# Shaping a nanobody against a DUF2493 protein

The target was a DUF2493 domain-containing protein from Coprobacillaceae, and the sequence used may be just one domain of it. The site lay mostly near its C-terminus, where a helix turns through a short loop into a strand. The binder was a 115-residue nanobody, numbered here sequentially along its chain. All structures and binding outcomes were computed, not measured.

Target sequence: MAKVVIAGPRNFTNKEFIFSKLLELEILYHDGKDWTEIVEGGAKGVDTIAKQYAEEFSYPLKEFPADWDKYGKSAGPLRNQQMAEYSDVLIAFYNGSRGTSNIIKQAMQHGLTIHIIPIQ

Starting nanobody: QVQLVESGGALVQPGGSLRLSCAASGFTLYGAEVRWYRQAPGKEREWVAGMQVQYDIISYEDSVKGRFTISRDDARNTVYLQMNSLKPEDTAVYYCNVYLRRRYWGQGTQVTVSS

Modelled complex:
Amino acid sequence: MAKVVIAGPRNFTNKEFIFSKLLELEILYHDGKDWTEIVEGGAKGVDTIAKQYAEEFSYPLKEFPADWDKYGKSAGPLRNQQMAEYSDVLIAFYNGSRGTSNIIKQAMQHGLTIHIIPIQ
Amino acid sequence: QVQLVESGGALVQPGGSLRLSCAASGFTLYGAEVRWYRQAPGKEREWVAGMQVQYDIISYEDSVKGRFTISRDDARNTVYLQMNSLKPEDTAVYYCNVYLRRRYWGQGTQVTVSS
């Protein structure tokens, strides 16, 4: 059973690409472990499309929104830490952005399996 | 057959340096995630450092930051952990963990920092 974090930049909105990669990973890298829950951070872009994926394919969804009002600049990293502590797998759509690099580093620390999908 | 070989563990004095190696055979480390863990007697295994080899995404546990450096040699299919300014609390068995489609562990290498 695997709880899967889907992360990436706020400005990447190519739904067809994201869905095709998620379907590919679900089939090819299932590794005998069913995906049981989609996890995302509540941001625009990849996070929003991850929510759409969960809805269309009937996965439970766990959203970890950042509390910018309470934590300011630390809200993103704190939210990412929560997701890494909760989850088993990270799928990161990666163009080098600082936010996506942060969740990858958190996933390394917390022992998640990491799949990186390069994007522009 | 896939194989991970860790080496470089030794007895050193405080303030000394060691370089640990994690060499892979049977697959390339390019694209893999390499993590170093350590386990001291009577303690739980703890993460020390990690590298995603393709993108050179590197992170360190706070207590080793600035003293330890993770690096790679693609020609030798090897990842290194350079450990400087060693302290007695760095004494542990150090393990290499590699993920590329499957997860592999090395056997561990003993590092002892003692006067």

The target's helix offered Ile104, Lys105, Met108 and Gln109, and its strand ran from Thr113 to Pro118, with Tyr94 nearby. Each mutant was built on the working design, the best found up to that point, and compared with it.

## CDR2 and the helix face

The first mutant changed binder glycine 50, which only grazed the target's Met108, to isoleucine. With this swap, the binder was expected to bind far less tightly. No convincing complex emerged, perhaps because there was no room for a side chain there.

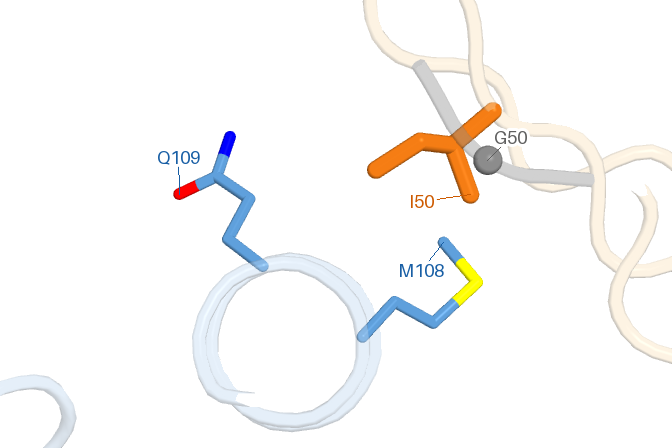
Glycine 50 to isoleucine near target Met108 and Gln109, with the old side chain gray, the new one orange and target residues blue. In every panel, a dashed line is a polar contact in that particular model; the text counts only contacts that most of the models share.

Next came glutamine 52 to isoleucine, at a CDR2 position resting on the target's Ile116. This swap tended to improve predicted binding and joined the working design. Ile52 kept that contact and also reached the target's Ile104 and Met108. A branched hydrocarbon probably suited this greasy patch better than a polar amide.

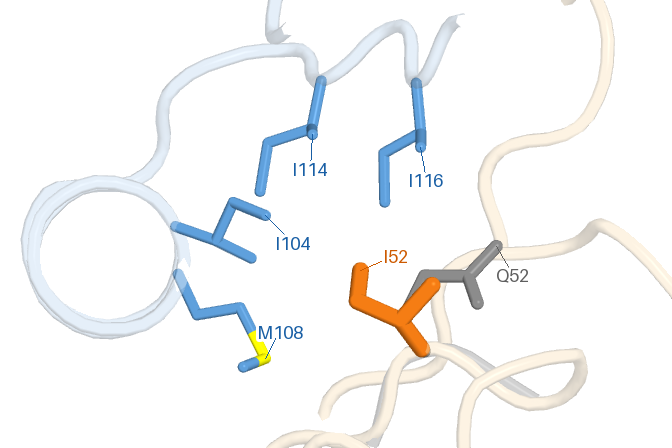
Glutamine 52 to isoleucine, with target Ile104, Met108, Ile114 and Ile116.

## Along the target's strand

One mutant paired glutamate 33 to isoleucine with tyrosine 55 to valine. Glu33, in CDR1, lay against the target's Ile114 and hydrogen-bonded to its backbone, while Tyr55, in CDR2, covered target Tyr94 and Ile116. Against the working design, its predicted binding was inferior. Ile33 still touched Ile114 but lacked the hydrogen bond, and Val55 reached only Tyr94. Either loss could have mattered, despite a new hydrogen bond from binder Arg103 to the backbone of target Gly111.

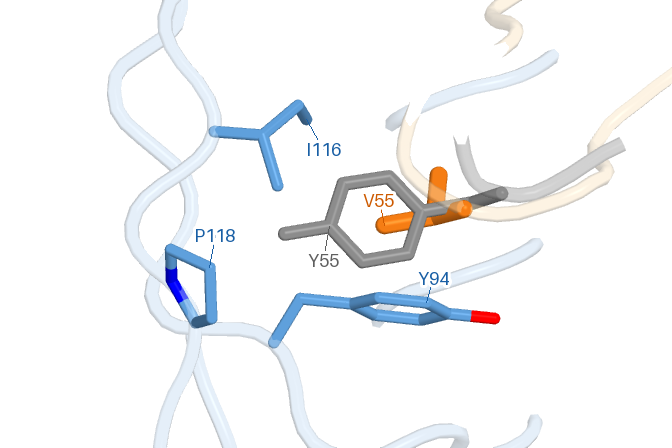
Tyrosine 55 to valine, with target Tyr94, Ile116 and Pro118.

Glutamate 33 to glutamine altered the same partner of target Ile114 on its own. Under this swap, the modelled interaction was strongly disfavoured, and no reliable pose was found. Glutamine is nearly the same shape, so the negative charge may have been what counted.

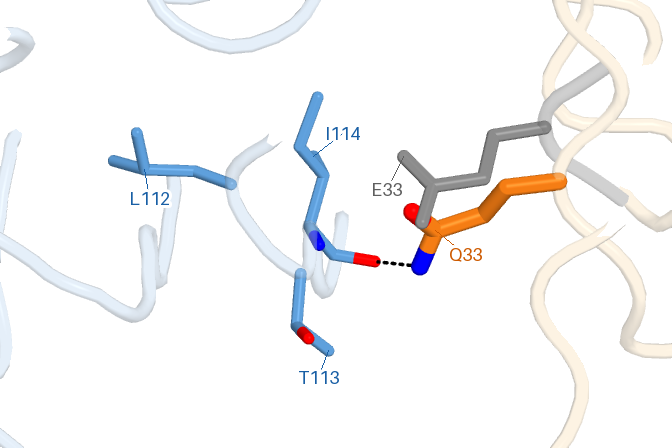
Glutamate 33 to glutamine, with target Leu112, Thr113 and Ile114.

In CDR3, leucine 100 to valine shortened a residue with no lasting target contact. The binder was expected to bind about as tightly, and the swap was not kept. Valine stayed clear of the target too.

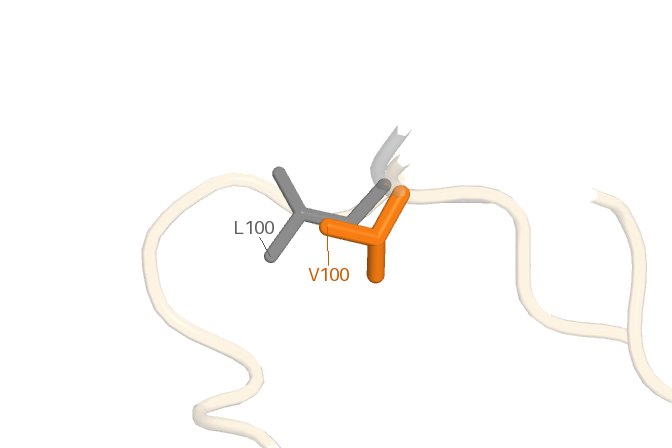
Leucine 100 to valine, with no target residue close enough to draw.

Another mutant combined glutamate 33 to methionine with methionine 51 to phenylalanine. The glutamate held target Ile114, while Met51 in CDR2 just brushed target Met108. The pair tended to worsen predicted binding greatly, leaving no dependable pose. Losing the acid again was a plausible cause, but the bulky phenylalanine could also have contributed.

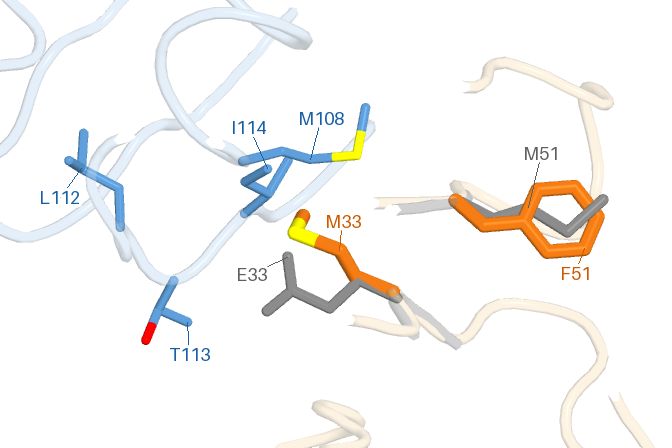
Glutamate 33 to methionine and methionine 51 to phenylalanine, laid onto the earlier design's pose beside target Met108, Leu112, Thr113 and Ile114.

## The CDR2 loop and its flanks

Glutamine 54 to glutamate added a charge at a position with no steady hold on the target. Its computed binding proved superior, and it was carried forward. Glu54 made no steady contact either, so the contacts did not explain the gain.

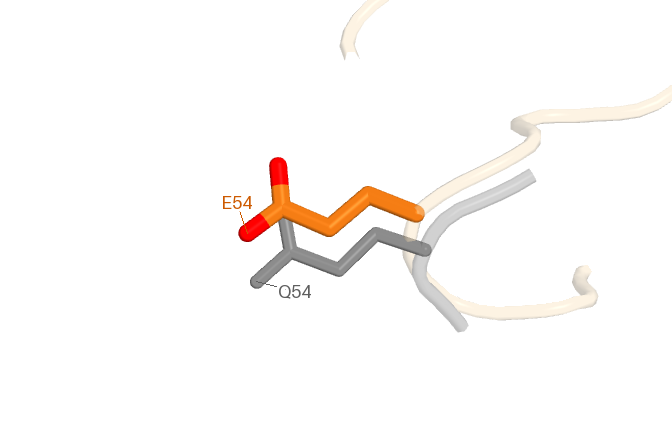
Glutamine 54 to glutamate, with no target residue close enough to draw.

Next door, tyrosine 55 to arginine replaced the ring lying on target Tyr94 and Ile116. The interaction was predicted to be heavily disfavoured, and the binder found no convincing placement. A flexible, charged chain was probably a poor substitute for a broad ring on these hydrophobic residues.

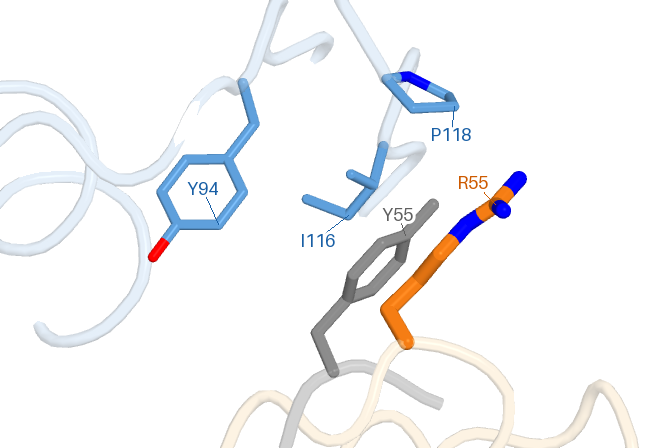
Tyrosine 55 to arginine, with target Tyr94, Ile116 and Pro118.

Glycine 50 to methionine was then tried with isoleucine 58 to serine. Both original residues skimmed target Met108, and Ile58 also grazed Lys105. With these swaps, the binder was expected to bind much less tightly, and no trustworthy complex formed. This fitted the idea of crowding at position 50, though the serine's effect could not be separated.

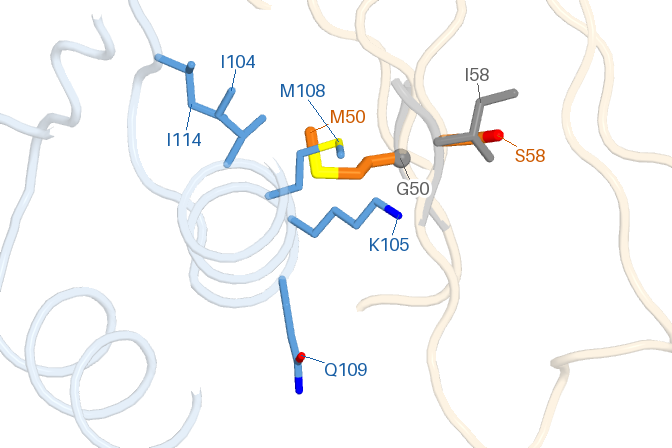
Glycine 50 to methionine and isoleucine 58 to serine, laid onto the earlier design's pose beside target Ile104, Lys105, Met108, Gln109 and Ile114.

Isoleucine 57 to valine trimmed a residue nestled against target Tyr94, Ile104 and Lys105. It tended to weaken predicted binding. Val57 no longer reached Lys105, binder Glu33 let go of Ile114, and binder Arg35 lost a hydrogen bond to the backbone of target Ala107. Meanwhile, binder Tyr55 met target Pro118, and framework Asp62 formed a salt bridge with Lys105. The smaller side chain may simply have filled its space less well.

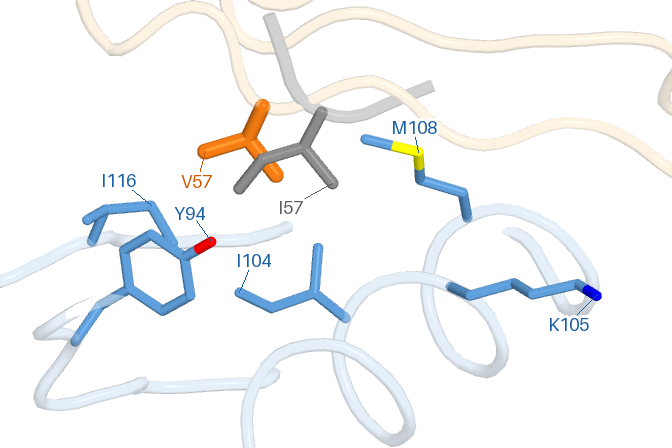
Isoleucine 57 to valine, with target Tyr94, Ile104, Lys105, Met108 and Ile116.

Serine 59 to asparagine enlarged a residue leaning on target Lys105. Its predicted binding came out ahead, making it the new working design. Asn59 touched both Lys105 and Met108, and binder Ile57 extended to target Ile116. The Glu33, Arg35, Tyr55 and Asp62 contacts shifted just as in the Val57 mutant, so those shifts could hardly have decided either result. The added packing was the likelier reason.

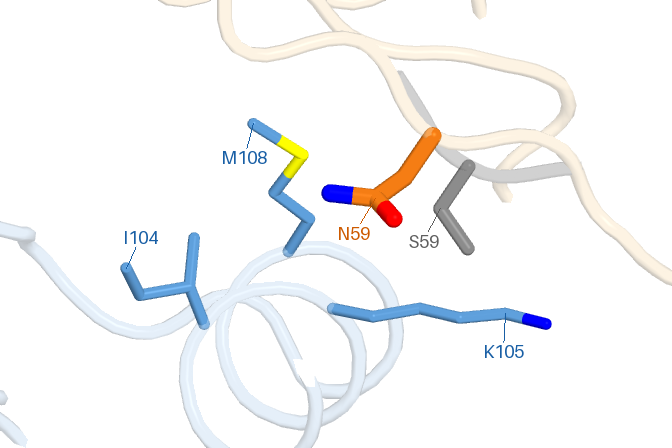
Serine 59 to asparagine, with target Ile104, Lys105 and Met108.

## Around the rim

Arginine 101 to glycine removed a CDR3 side chain that had begun against target Tyr29 but by now had no stable contact. The modelled interaction was essentially unaffected, and the swap was set aside. Glycine made no steady contact either, suggesting that the arginine had contributed little.

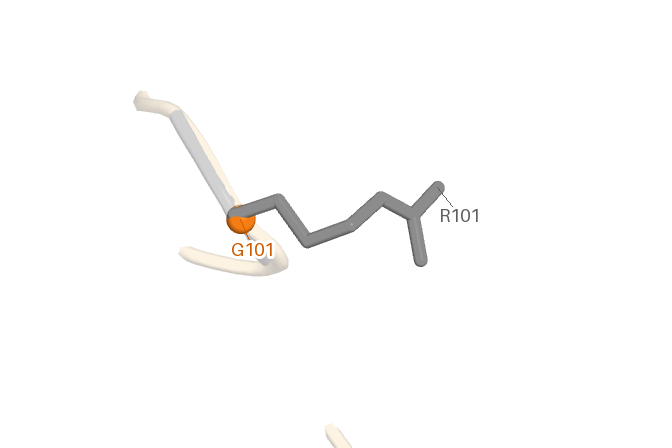
Arginine 101 to glycine, with no target residue close enough to draw.

Asparagine 59 to phenylalanine placed a ring where the amide had met target Lys105 and Met108. The binder was expected to bind less tightly. Phe59 kept those partners and added target Ser101 and Ile104, but binder Ile57 lost Ile116. The ring may have pushed its neighbour out of place: touching more residues did not mean fitting better.

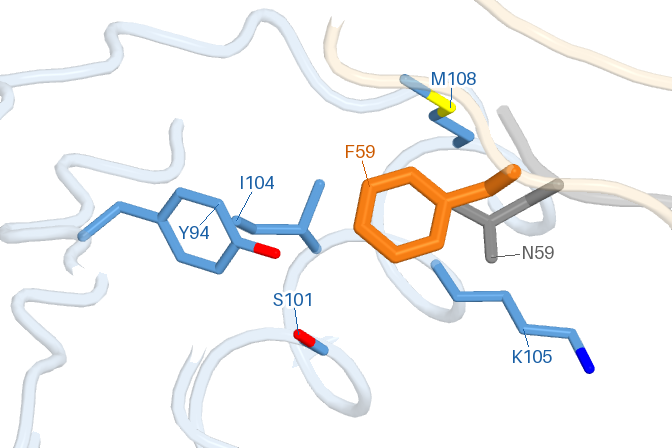
Asparagine 59 to phenylalanine, with target Tyr94, Ser101, Ile104, Lys105 and Met108.

## CDR1 and CDR3 at the turn into the strand

Glutamate 33 to aspartate was combined with arginine 101 to glycine. By then Glu33 only brushed target Met108 and Ile114, and Arg101 still had no steady partner. The pair tended to improve predicted binding, and both swaps were kept. Asp33 just grazed Ile114, which binder Ile52 now packed against. Since Gly101 alone had been neutral, the aspartate probably made the difference, perhaps by keeping the charge while freeing space.

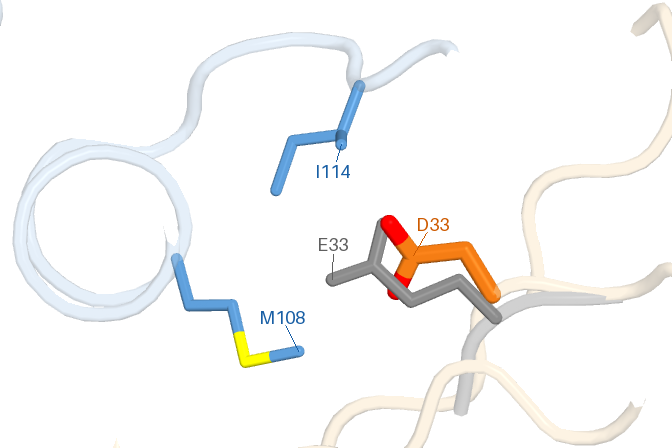
Glutamate 33 to aspartate, with target Met108 and Ile114.

Arginine 35 to phenylalanine changed a CDR1 residue that lay on target Met108 and hydrogen-bonded to the backbone of Leu112. Its computed binding was far inferior. Phe35 hardly reached Met108, and binder Ile52 lost target Ile116. New contacts from binder Glu54 to Ile116 and binder Tyr55 to Tyr94 did not compensate. The ring could not donate a hydrogen bond, which likely cost the binder an anchor.

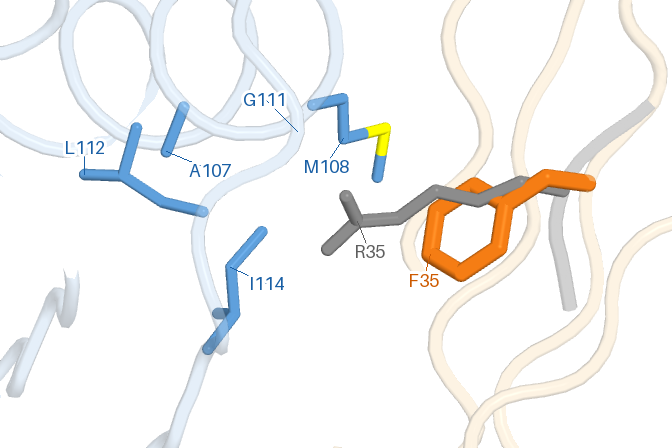
Arginine 35 to phenylalanine, with target Ala107, Met108, Gly111, Leu112 and Ile114.

Tyrosine 99 to glutamine replaced a CDR3 ring resting on target Thr113. The interaction was predicted to be about the same, so the working design stood. Gln99 also rested on Thr113, suggesting that no ring was needed. Elsewhere, binder Arg103 gained a hydrogen bond to the backbone of target Gly111, and binder Ile57 lost target Ile104.

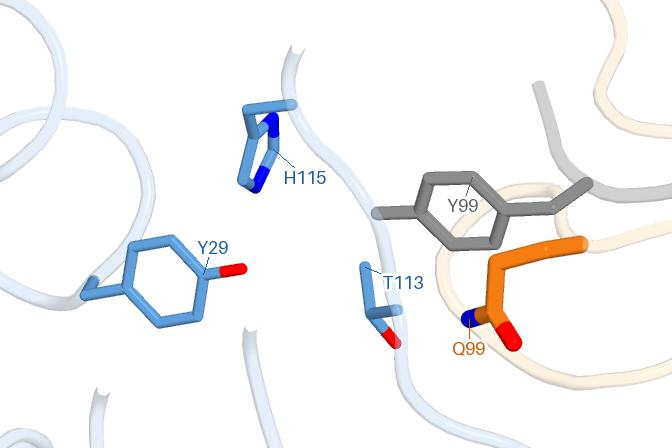
Tyrosine 99 to glutamine, with target Tyr29, Thr113 and His115.

## The whole interface

The best design carried Asp33, Ile52, Glu54, Asn59 and Gly101. It was predicted to bind far better than the starting nanobody, with a confidently modelled interface.

Final nanobody: QVQLVESGGALVQPGGSLRLSCAASGFTLYGADVRWYRQAPGKEREWVAGMIVEYDIINYEDSVKGRFTISRDDARNTVYLQMNSLKPEDTAVYYCNVYLGRRYWGQGTQVTVSS

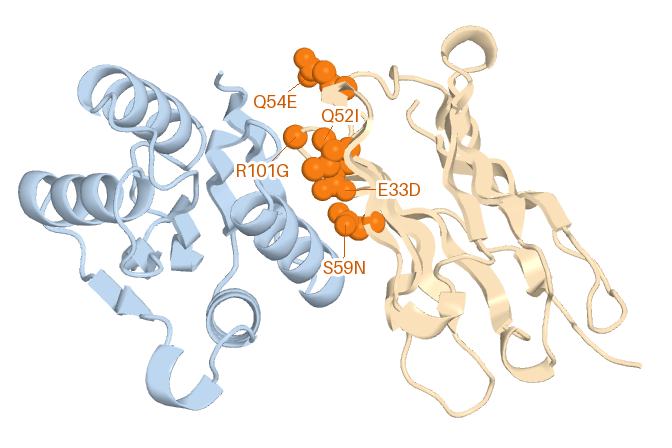
The final complex, with the target pale blue, the binder pale orange and side chains that differ from the start as orange spheres.

The predictions favoured a snug hydrophobic cover for the target's Tyr94, Ile104, Met108, Ile114, Ile116 and Pro118, supplied by isoleucines at binder positions 52 and 57 and tyrosine at 55. On the helix, they favoured a mid-sized asparagine at 59, alongside the untested framework Trp47 on Met108 and Gln109 and Asp62 paired with Lys105. Toward the strand, they favoured arginine at 35 for its bond to the Leu112 backbone and an acid at 33, preferably aspartate, while binder Arg103 hydrogen-bonded to Thr113. Glutamate was preferred at 54 for unclear reasons, and positions 99 to 101 tolerated the swaps tried.

The changes to avoid, by these predictions, were bulk at binder position 50, loss of the charge at 33, arginine at 55, a shorter side chain at 57, and phenylalanine at 35 or 59.